The target is a DUF4286 family protein from the Bacteroidota/Chlorobiota group, or possibly one domain of it. Its site combines strands, helices and loops, and the binder is a nanobody of 117 residues. All structures and binding effects described here are computed, and none has been measured.

The target sequence is: MTIYEVNIRALKEIADSYETWLSTHINEIIQLDGFISAEWSLVEEDQETKDLEEAVRQAVRLDESVPHEIREAAAAPVETKLYCIQYRLRDRESLENYFTHHVESMRQDGIDRFGTKFAATRRVMKLYRIFEPTAEE

The starting nanobody is: QVQLAESGGGLVQPGGSLRLSCSASGGYSLFKSEGWYRQAPGKQRELVASIKGPKGDNTNYADSVKGRFTISRDNVEKRVYLEMNNLKPEDTAVYYCNAFDLFGFYWGQGTQVTVSS

Predicted starting complex, target first:
């Protein structure tokens, strides 16, 4: 079983419309051949992660060797929501079929609607083992 | 995770032309901004050209390159180009691709451009 994980950061200002669109988008994708299911999580960033991200922005803002335009972009933190969607597919071949025949139009739909107000990355994993608690003795 | 790579640098005579290319991997969404910067020996890194917006129609250029350089973006190939025409010895520098999105800021490793007779 192949897991296709998509990580999305979206501006809070578009979150309601983005989540409505994303729900429909996920439901369309899982109807395609080879898709088993999808799990959509809202990512809860802890304070340590937020502090690290702010420290990086502050380091860029204060570094005079960094061009002025980049320092200005770093000075404007924005509120975002972070989503993680994990699609489960029968096998890697099914995912490659999705990449070959469907992915560009699916990604373009989000870009056409939301422009630069979201960012998305992905990775591919293979399910190796599932561990569950031991049943009562 | 996002990685940028420059290509197209080299040695050219004054008045010549080069086309730099920057490719991105590891993401599939639009960047908020992409740009070309350069650094000559002993100088600070400076903006050459930037391109913003979903359509790539918001461009900005350093005064020293206006009319000679053109930035463009290919959203299908996920590439940003810098067309450099009428090159001058003062354009000699390492040229860097830069981009940023809601996940972070990204720099390429640079490509050398040398304009020499």
């Amino acid at each position: 079983m192949t897991i296709y994980e998509v990580n999305i950061r979206a501006l809070k200002e578009i979150a309601d419309s983005y989540e409505t669109w994303l729900s429909t988008h996920i439901n369309e994708i899982i109807q395609l051949d080879g898709f088993i299911s999808a799990e959509w999580s809202l990512v809860e960033e802890d304070q340590e992660t937020k502090d690290l991200e702010e420290a990086v922005r502050q380091a860029v803002r204060l570094d005079e060797s960094v061009p002025h335009e980049i320092r200005e972009a770093a000075a404007a933190p924005v509120e975002t929501k972070l989503y993680c969607i994990q699609y489960r597919l029968r096998d890697r071949e099914s995912l490659e079929n999705y990449f070959t025949h469907h992915v560009e139009s699916m990604r373009q739909d989000g870009i056409d609607r939301f422009g630069t107000k979201f960012a998305a990355t992905r990775r591919v994993m293979k399910l190796y083992r599932i561990f569950e608690p031991t049943a009562e003795e | 995770q996002v990685q940028l790579a420059e290509s197209g640098g080299g040695l050219v005579q004054p008045g010549g032309s080069l086309r730099l290319s920057c490719s991105a991997s590891g993401g599939y969404s639009l960047f908020k901004s992409e740009g070309w910067y350069r650094q000559a020996p002993g100088k600070q890194r400076e903006l050459v050209a930037s391109i913003k917006g979903p359509k790539g129609d918001n461009t900005n250029y350093a005064d020293s390159v206006k009319g000679r350089f053109t930035i463009s973006r290919d959203n299908v190939e996920k590439r940003v180009y810098l067309e450099m025409n009428n090159l001058k010895p003062e354009d000699t520098a390492v040229y860097y691709c830069n981009a940023f999105d809601l996940f972070g800021f990204y720099w390429g490793q640079g490509t050398q451009v040398t304009v020499s007779s």

Residues are numbered sequentially along each chain, without an antibody scheme. The nanobody's CDR1 and CDR3 loops meet the target strands around R9 and A120, while its framework and CDR3 cover target P67 to A74. Every change is in the nanobody, and each variant is built on and compared with the template, the best design so far.

The first variant makes G27P and S29V in CDR1. G27 grazes target A120 and T121, while S29 rests on F118 to A120 and hydrogen-bonds to the A120 backbone. This variant should bind less tightly than the template. V29 has no stable contact, and nanobody Y28 loses its backbone bond to target A120. The missing hydroxyl or a stiffer loop could be responsible.

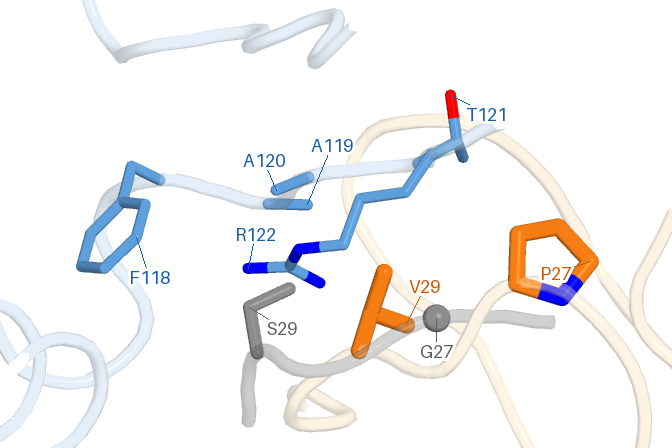
S29V and G27P beside target F118 to R122, with old side chains gray, new ones orange and target residues blue. Throughout, dashed lines are the polar contacts of just the one model drawn; only those that persist from model to model count as bonds in the text.

L30N replaces a CDR1 leucine lying against target I111, G115 and T116, and P54G replaces a CDR2 proline that skims the latter two. The predicted result is a gain in binding, and this variant becomes the template. N30 still touches target I111 and hydrogen-bonds to the backbone of G115 and F118. Its amide plausibly suits that exposed backbone, although G54 may contribute.

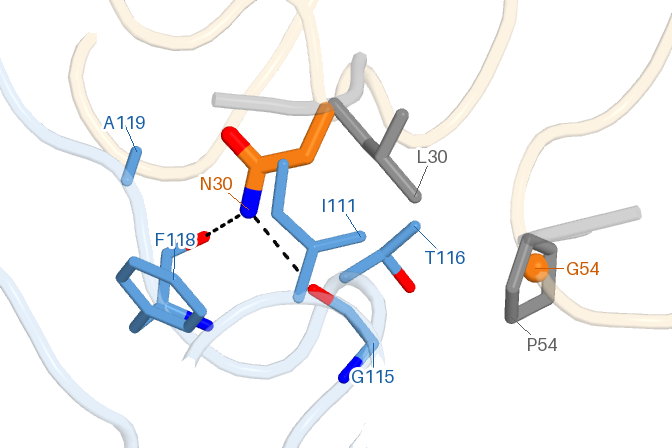
L30N and P54G near target I111, G115, T116 and F118.

Next come Y28L and G54D. Y28 lies against target R107, F118 and A120, whereas G54 only brushes T116. As I read the prediction, the pair is a large loss for binding. L28 shifts toward target E104, R107, Q108 and I111, and D54 remains peripheral. Leucine may be unable to bridge helix and strand as the ring does.

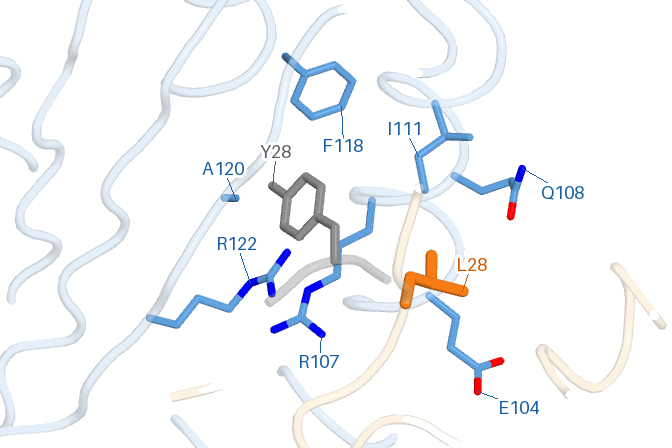
Y28L with target E104, R107, Q108, I111, F118 and A120.

Y28H substitutes the same tyrosine, and G26L replaces a CDR1 glycine whose backbone bonds to that of target R122. Introduce both and predicted binding declines. L26 contacts target R122 and bonds through its backbone to R107. H28 bonds to the target A120 backbone but loses tyrosine's packing, which these polar contacts may not repay.

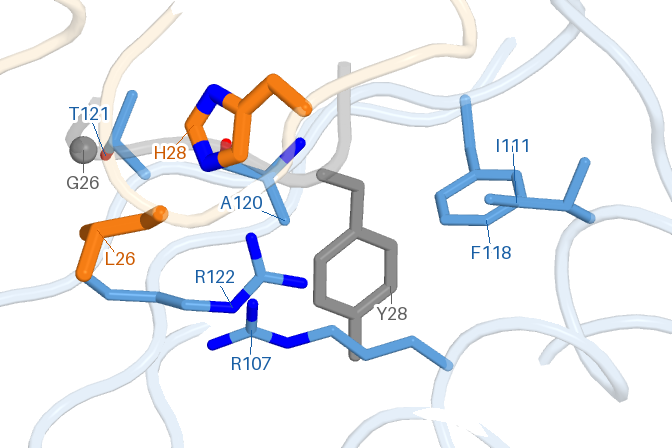
Y28H and G26L near target R107, A120 and R122.

G27A and F31I alter two lightly engaged CDR1 residues, G27 near target R107, A120 and T121, and F31 near T116. Modelling suggests much poorer binding. No reliable pose emerges, so contacts cannot explain the loss, though either residue might support the loop's shape.

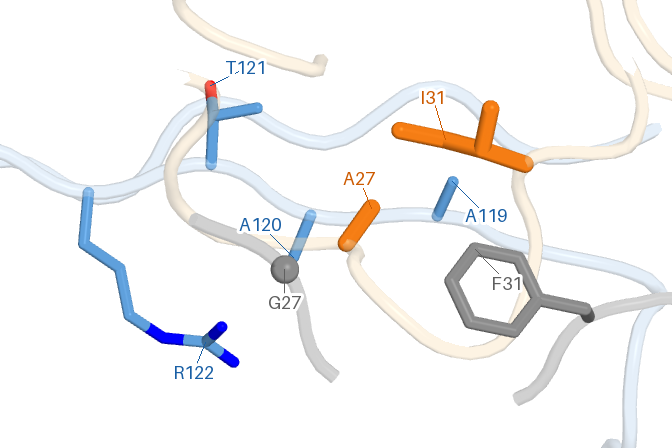
G27A and F31I with target A119 to R122.

Y28K removes the ring from target R107, F118 and A120, while L102F enlarges a CDR3 leucine nestled against target R9, A10, L11, K117 and F118. This variant should bind far less tightly than the template. K28 scarcely reaches the target, and F102 trades target A10 for T80 and A119. Lost aromatic packing, a positive charge near target R107 and crowding by F102 are all possible causes.

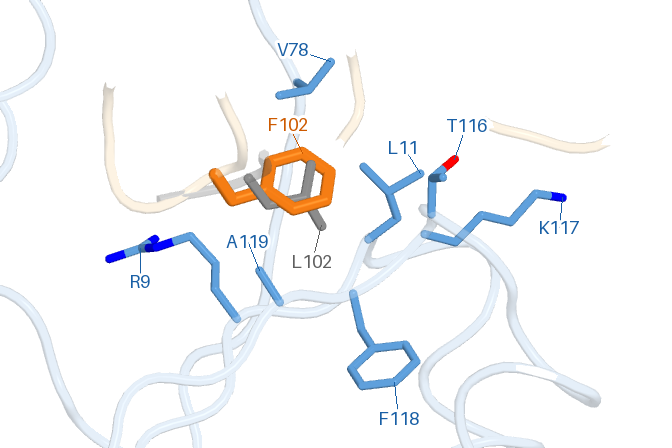
L102F with target R9, L11, K117, F118 and A119.

G27P returns, now with F100L in CDR3. The glycine skims target R107, A120 and T121, and the phenylalanine rests on helical A73. The computed result is a large loss relative to the template. The complex cannot be placed with confidence, leaving the two effects unresolved.

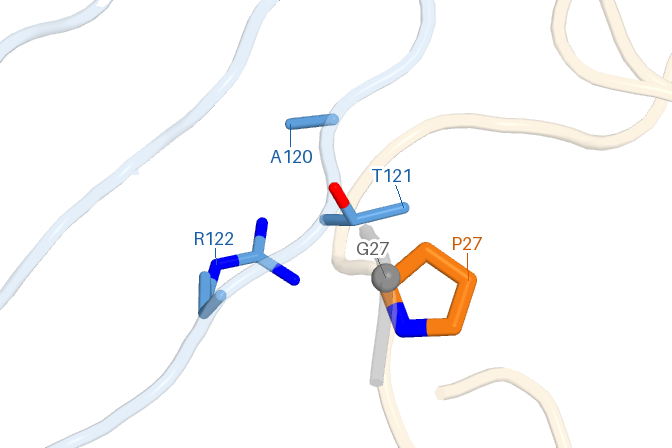
G27P with target A120, T121 and R122.

N30I gives up the amide that bonds to the target G115 and F118 backbone. F103V shrinks a CDR3 residue spanning target N7 to R9 and A119 to T121. I read the pair as a predicted gain for binding, and both changes enter the template. I30 lies against target I111, G115 and T116, and V103 touches R9 and A119. Nanobody Y28 regains its backbone bond to target A120 and reaches V6. A smaller residue at 103 may let CDR1 settle against the strand, but neither change is tested alone.

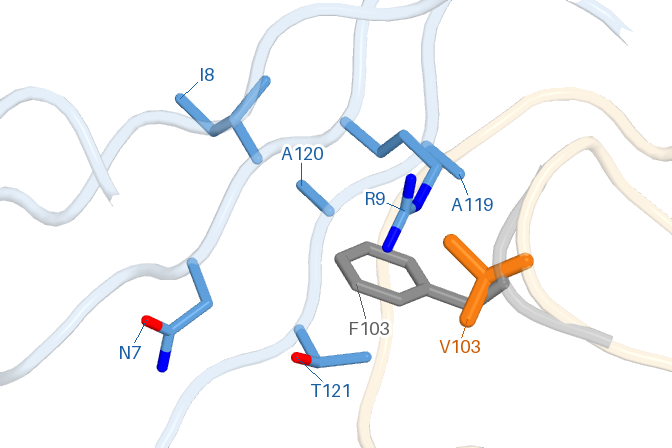
F103V with target N7 to R9 and A119 to T121.

Y28F removes the hydroxyl from a ring contacting target V6, R107 and A120, and S29G removes a side chain resting on A119. Introduce these and predicted binding hardly shifts, so the template stays. F28 preserves the ring's contacts and the backbone bond, while G29 merely grazes target I111. Both hydroxyls appear dispensable here.

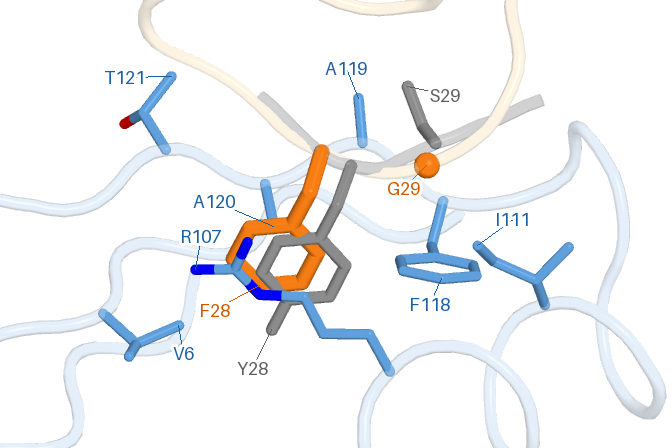
Y28F and S29G near target V6, R107, A119 and A120.

G26S and G27E add side chains to two glycines that skirt target A120 and T121, with G26 also near R122. Modelling suggests much poorer binding. There is no dependable pose to inspect, but the loop may need backbone angles that glycine adopts most easily.

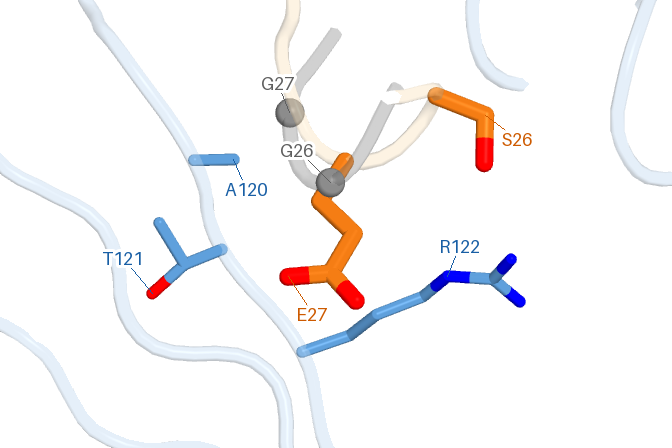
G26S and G27E beside target A120, T121 and R122.

K52N removes a CDR2 lysine salt-bridged to target E69, and V103L lengthens the residue on target R9 and A119. This variant should bind about as well as the template, which is retained. N52 has no lasting contact, while L103 adds target A120. Either the bridge matters little or the added packing offsets its loss.

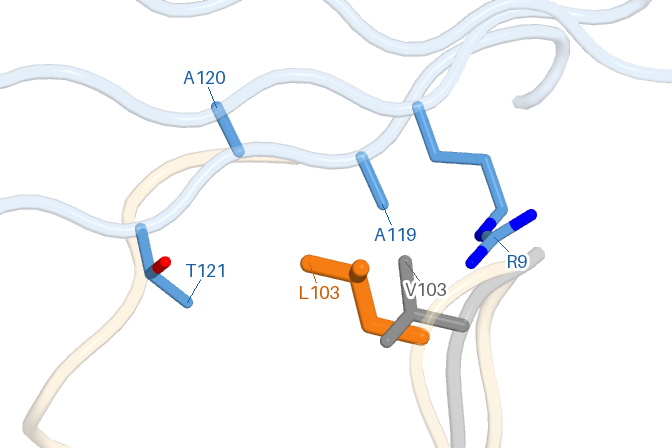
V103L with target R9 and A119 to T121.

G26S is next paired with F100I. G26 skims target A120 to R122, and F100 covers A73 and A74. The predicted result is a large loss in binding. S26 forms a backbone bond with target R122, but I100 retains only A74. A branched side chain may cover this flat helical patch poorly, and losing the glycine could add to the cost.

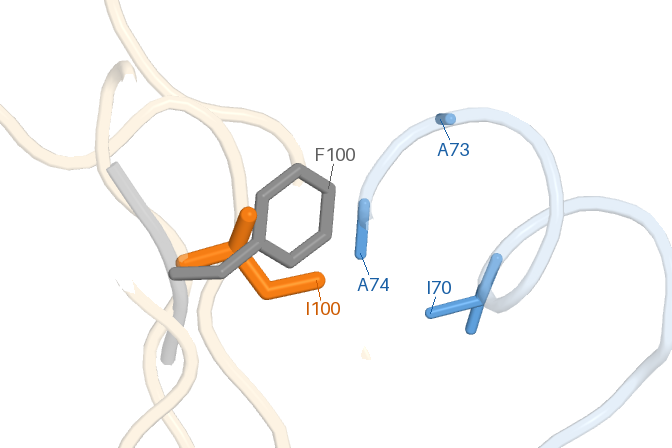
F100I with target I70, A73 and A74.

K32T changes a CDR1 lysine touching target T116, and F100M replaces the ring on A73 and A74. I read this prediction as a loss for binding. Both new residues keep those partners, but nanobody L102 loses target R9 and T80, and nanobody D101 loses target A119. The ring may therefore help position CDR3, although K32T could also be responsible.

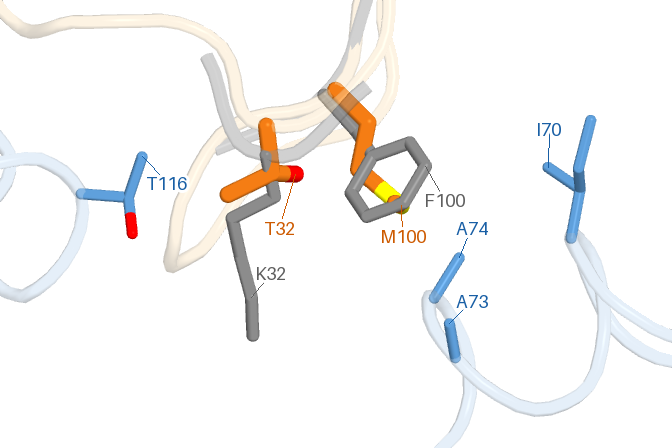
F100M and K32T with target I70, A73, A74 and T116.

Y28F, at the contact with target V6, R107 and A120, is combined with K32Y, at the contact with T116. Introduce both and predicted binding falls steeply. No trustworthy pose results. Because Y28F was tolerated alongside S29G, the bulky Y32 is the likelier cause.

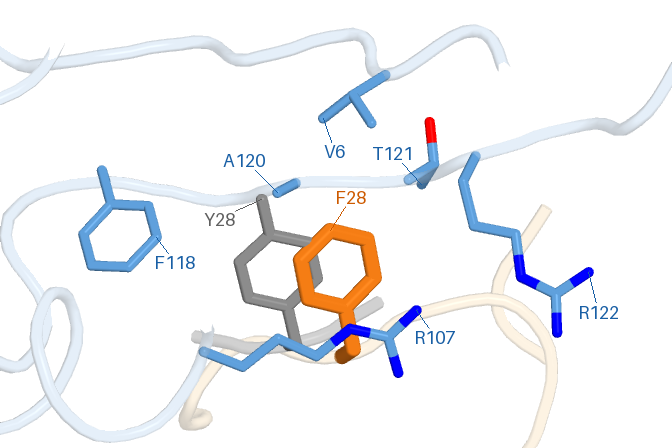
Y28F near target V6, R107 and A120.

G26N and G27P again replace the glycines bordering target A120 and T121. Modelling suggests poorer binding. N26 rests on target T121 and P27 brushes R107, but nanobody Y28 loses its backbone bond to target A120. The same bond vanished with G27P and S29V, consistent with proline distorting the loop.

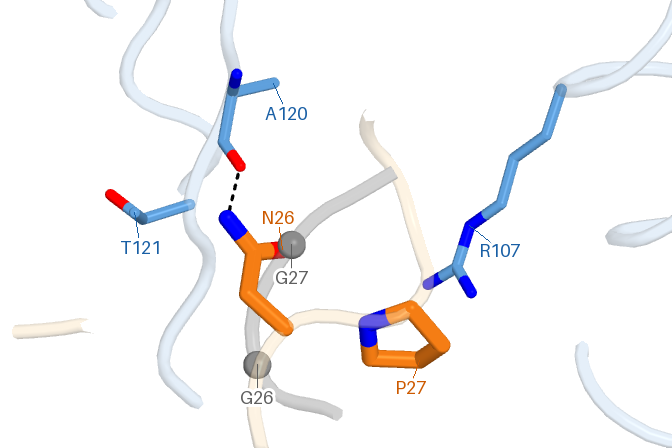
G26N and G27P with target R107, A120 and T121.

Y28F, whose tyrosine meets target V6, R107 and A120, now accompanies L102K, whose leucine meets R9, A10, L11, T80 and F118. This variant should bind far less tightly than the template. Its pose is unresolved, but a lysine in a largely nonpolar pocket beside target R9 is the more plausible liability.

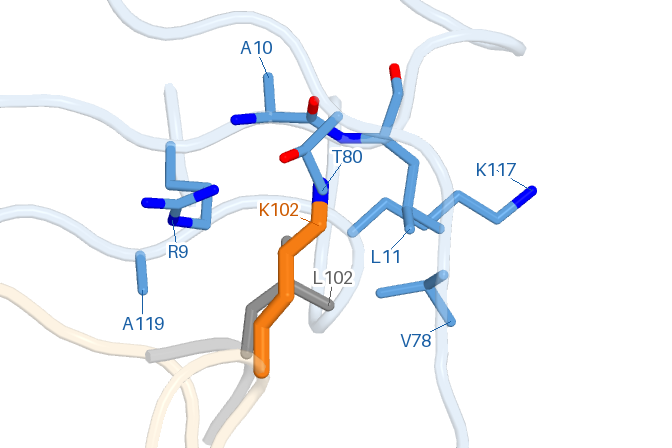
L102K laid onto the template's pose, with target R9, A10, L11 and T80.

I30V shortens the residue on target I111, G115 and T116, while L102F enlarges the leucine in the pocket around target L11. The computed result is a large loss in binding. V30 keeps its partners, whereas F102 loses target A10 and gains V78 and K117. Both L102F variants lose A10, suggesting that the ring sits less well than leucine despite its wider reach.

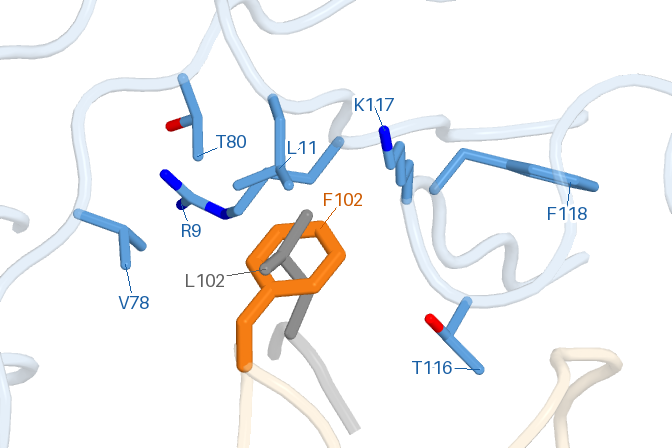
L102F with target R9, L11, V78, T80, K117 and F118.

F31I, at a glancing contact with target T116, is joined by F100I, at the contact with A73 and A74. I read the pair as a large predicted loss for binding. No credible pose is available, and since each change has appeared in another losing pair, neither can be singled out.

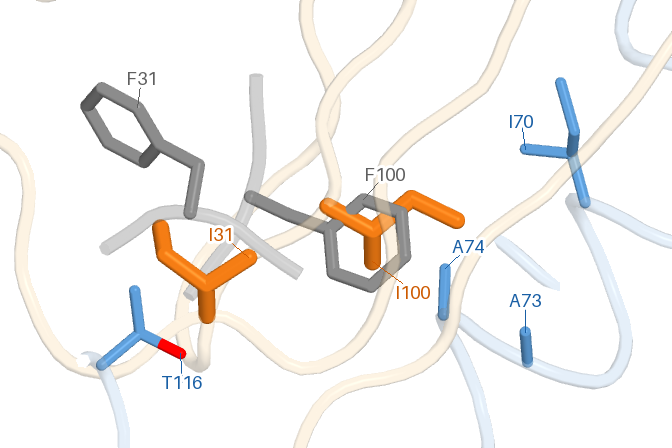
F100I and F31I with target I70, A73, A74 and T116.

The best design overall is the N30I and F103V variant, which differs from the start by L30I, P54G and F103V. It is predicted to bind better than the start, with moderate confidence in its interface.

Its sequence is: QVQLAESGGGLVQPGGSLRLSCSASGGYSIFKSEGWYRQAPGKQRELVASIKGGKGDNTNYADSVKGRFTISRDNVEKRVYLEMNNLKPEDTAVYYCNAFDLVGFYWGQGTQVTVSS

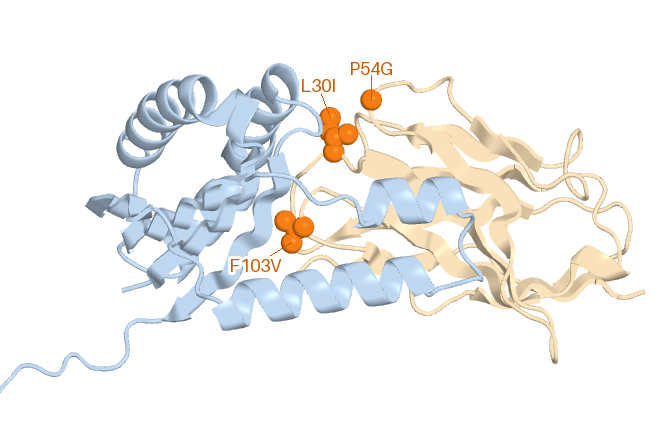
The final complex, with the target pale blue, the nanobody pale orange and side chains differing from the start as orange spheres.

For this target, the predictions favor tyrosine or phenylalanine at nanobody position 28, against target V6 and R107, with a backbone bond to A120. They favor isoleucine at nanobody 30 against target I111, with asparagine a polar alternative. In CDR3, they favor F100 over target A73 and A74, L102 in the pocket by target A10 and L11, and valine or leucine at 103. Nanobody F105, Y37, R45, L47 and W107 complete the interface along target V60 to A74, but are never varied.

Because changes come in pairs, individual preferences remain inferences. The predictions disfavor replacing nanobody G26, G27 or F31, putting leucine, histidine or lysine at 28, substituting K32 with threonine or tyrosine, losing the ring at 100, or placing phenylalanine or lysine at 102.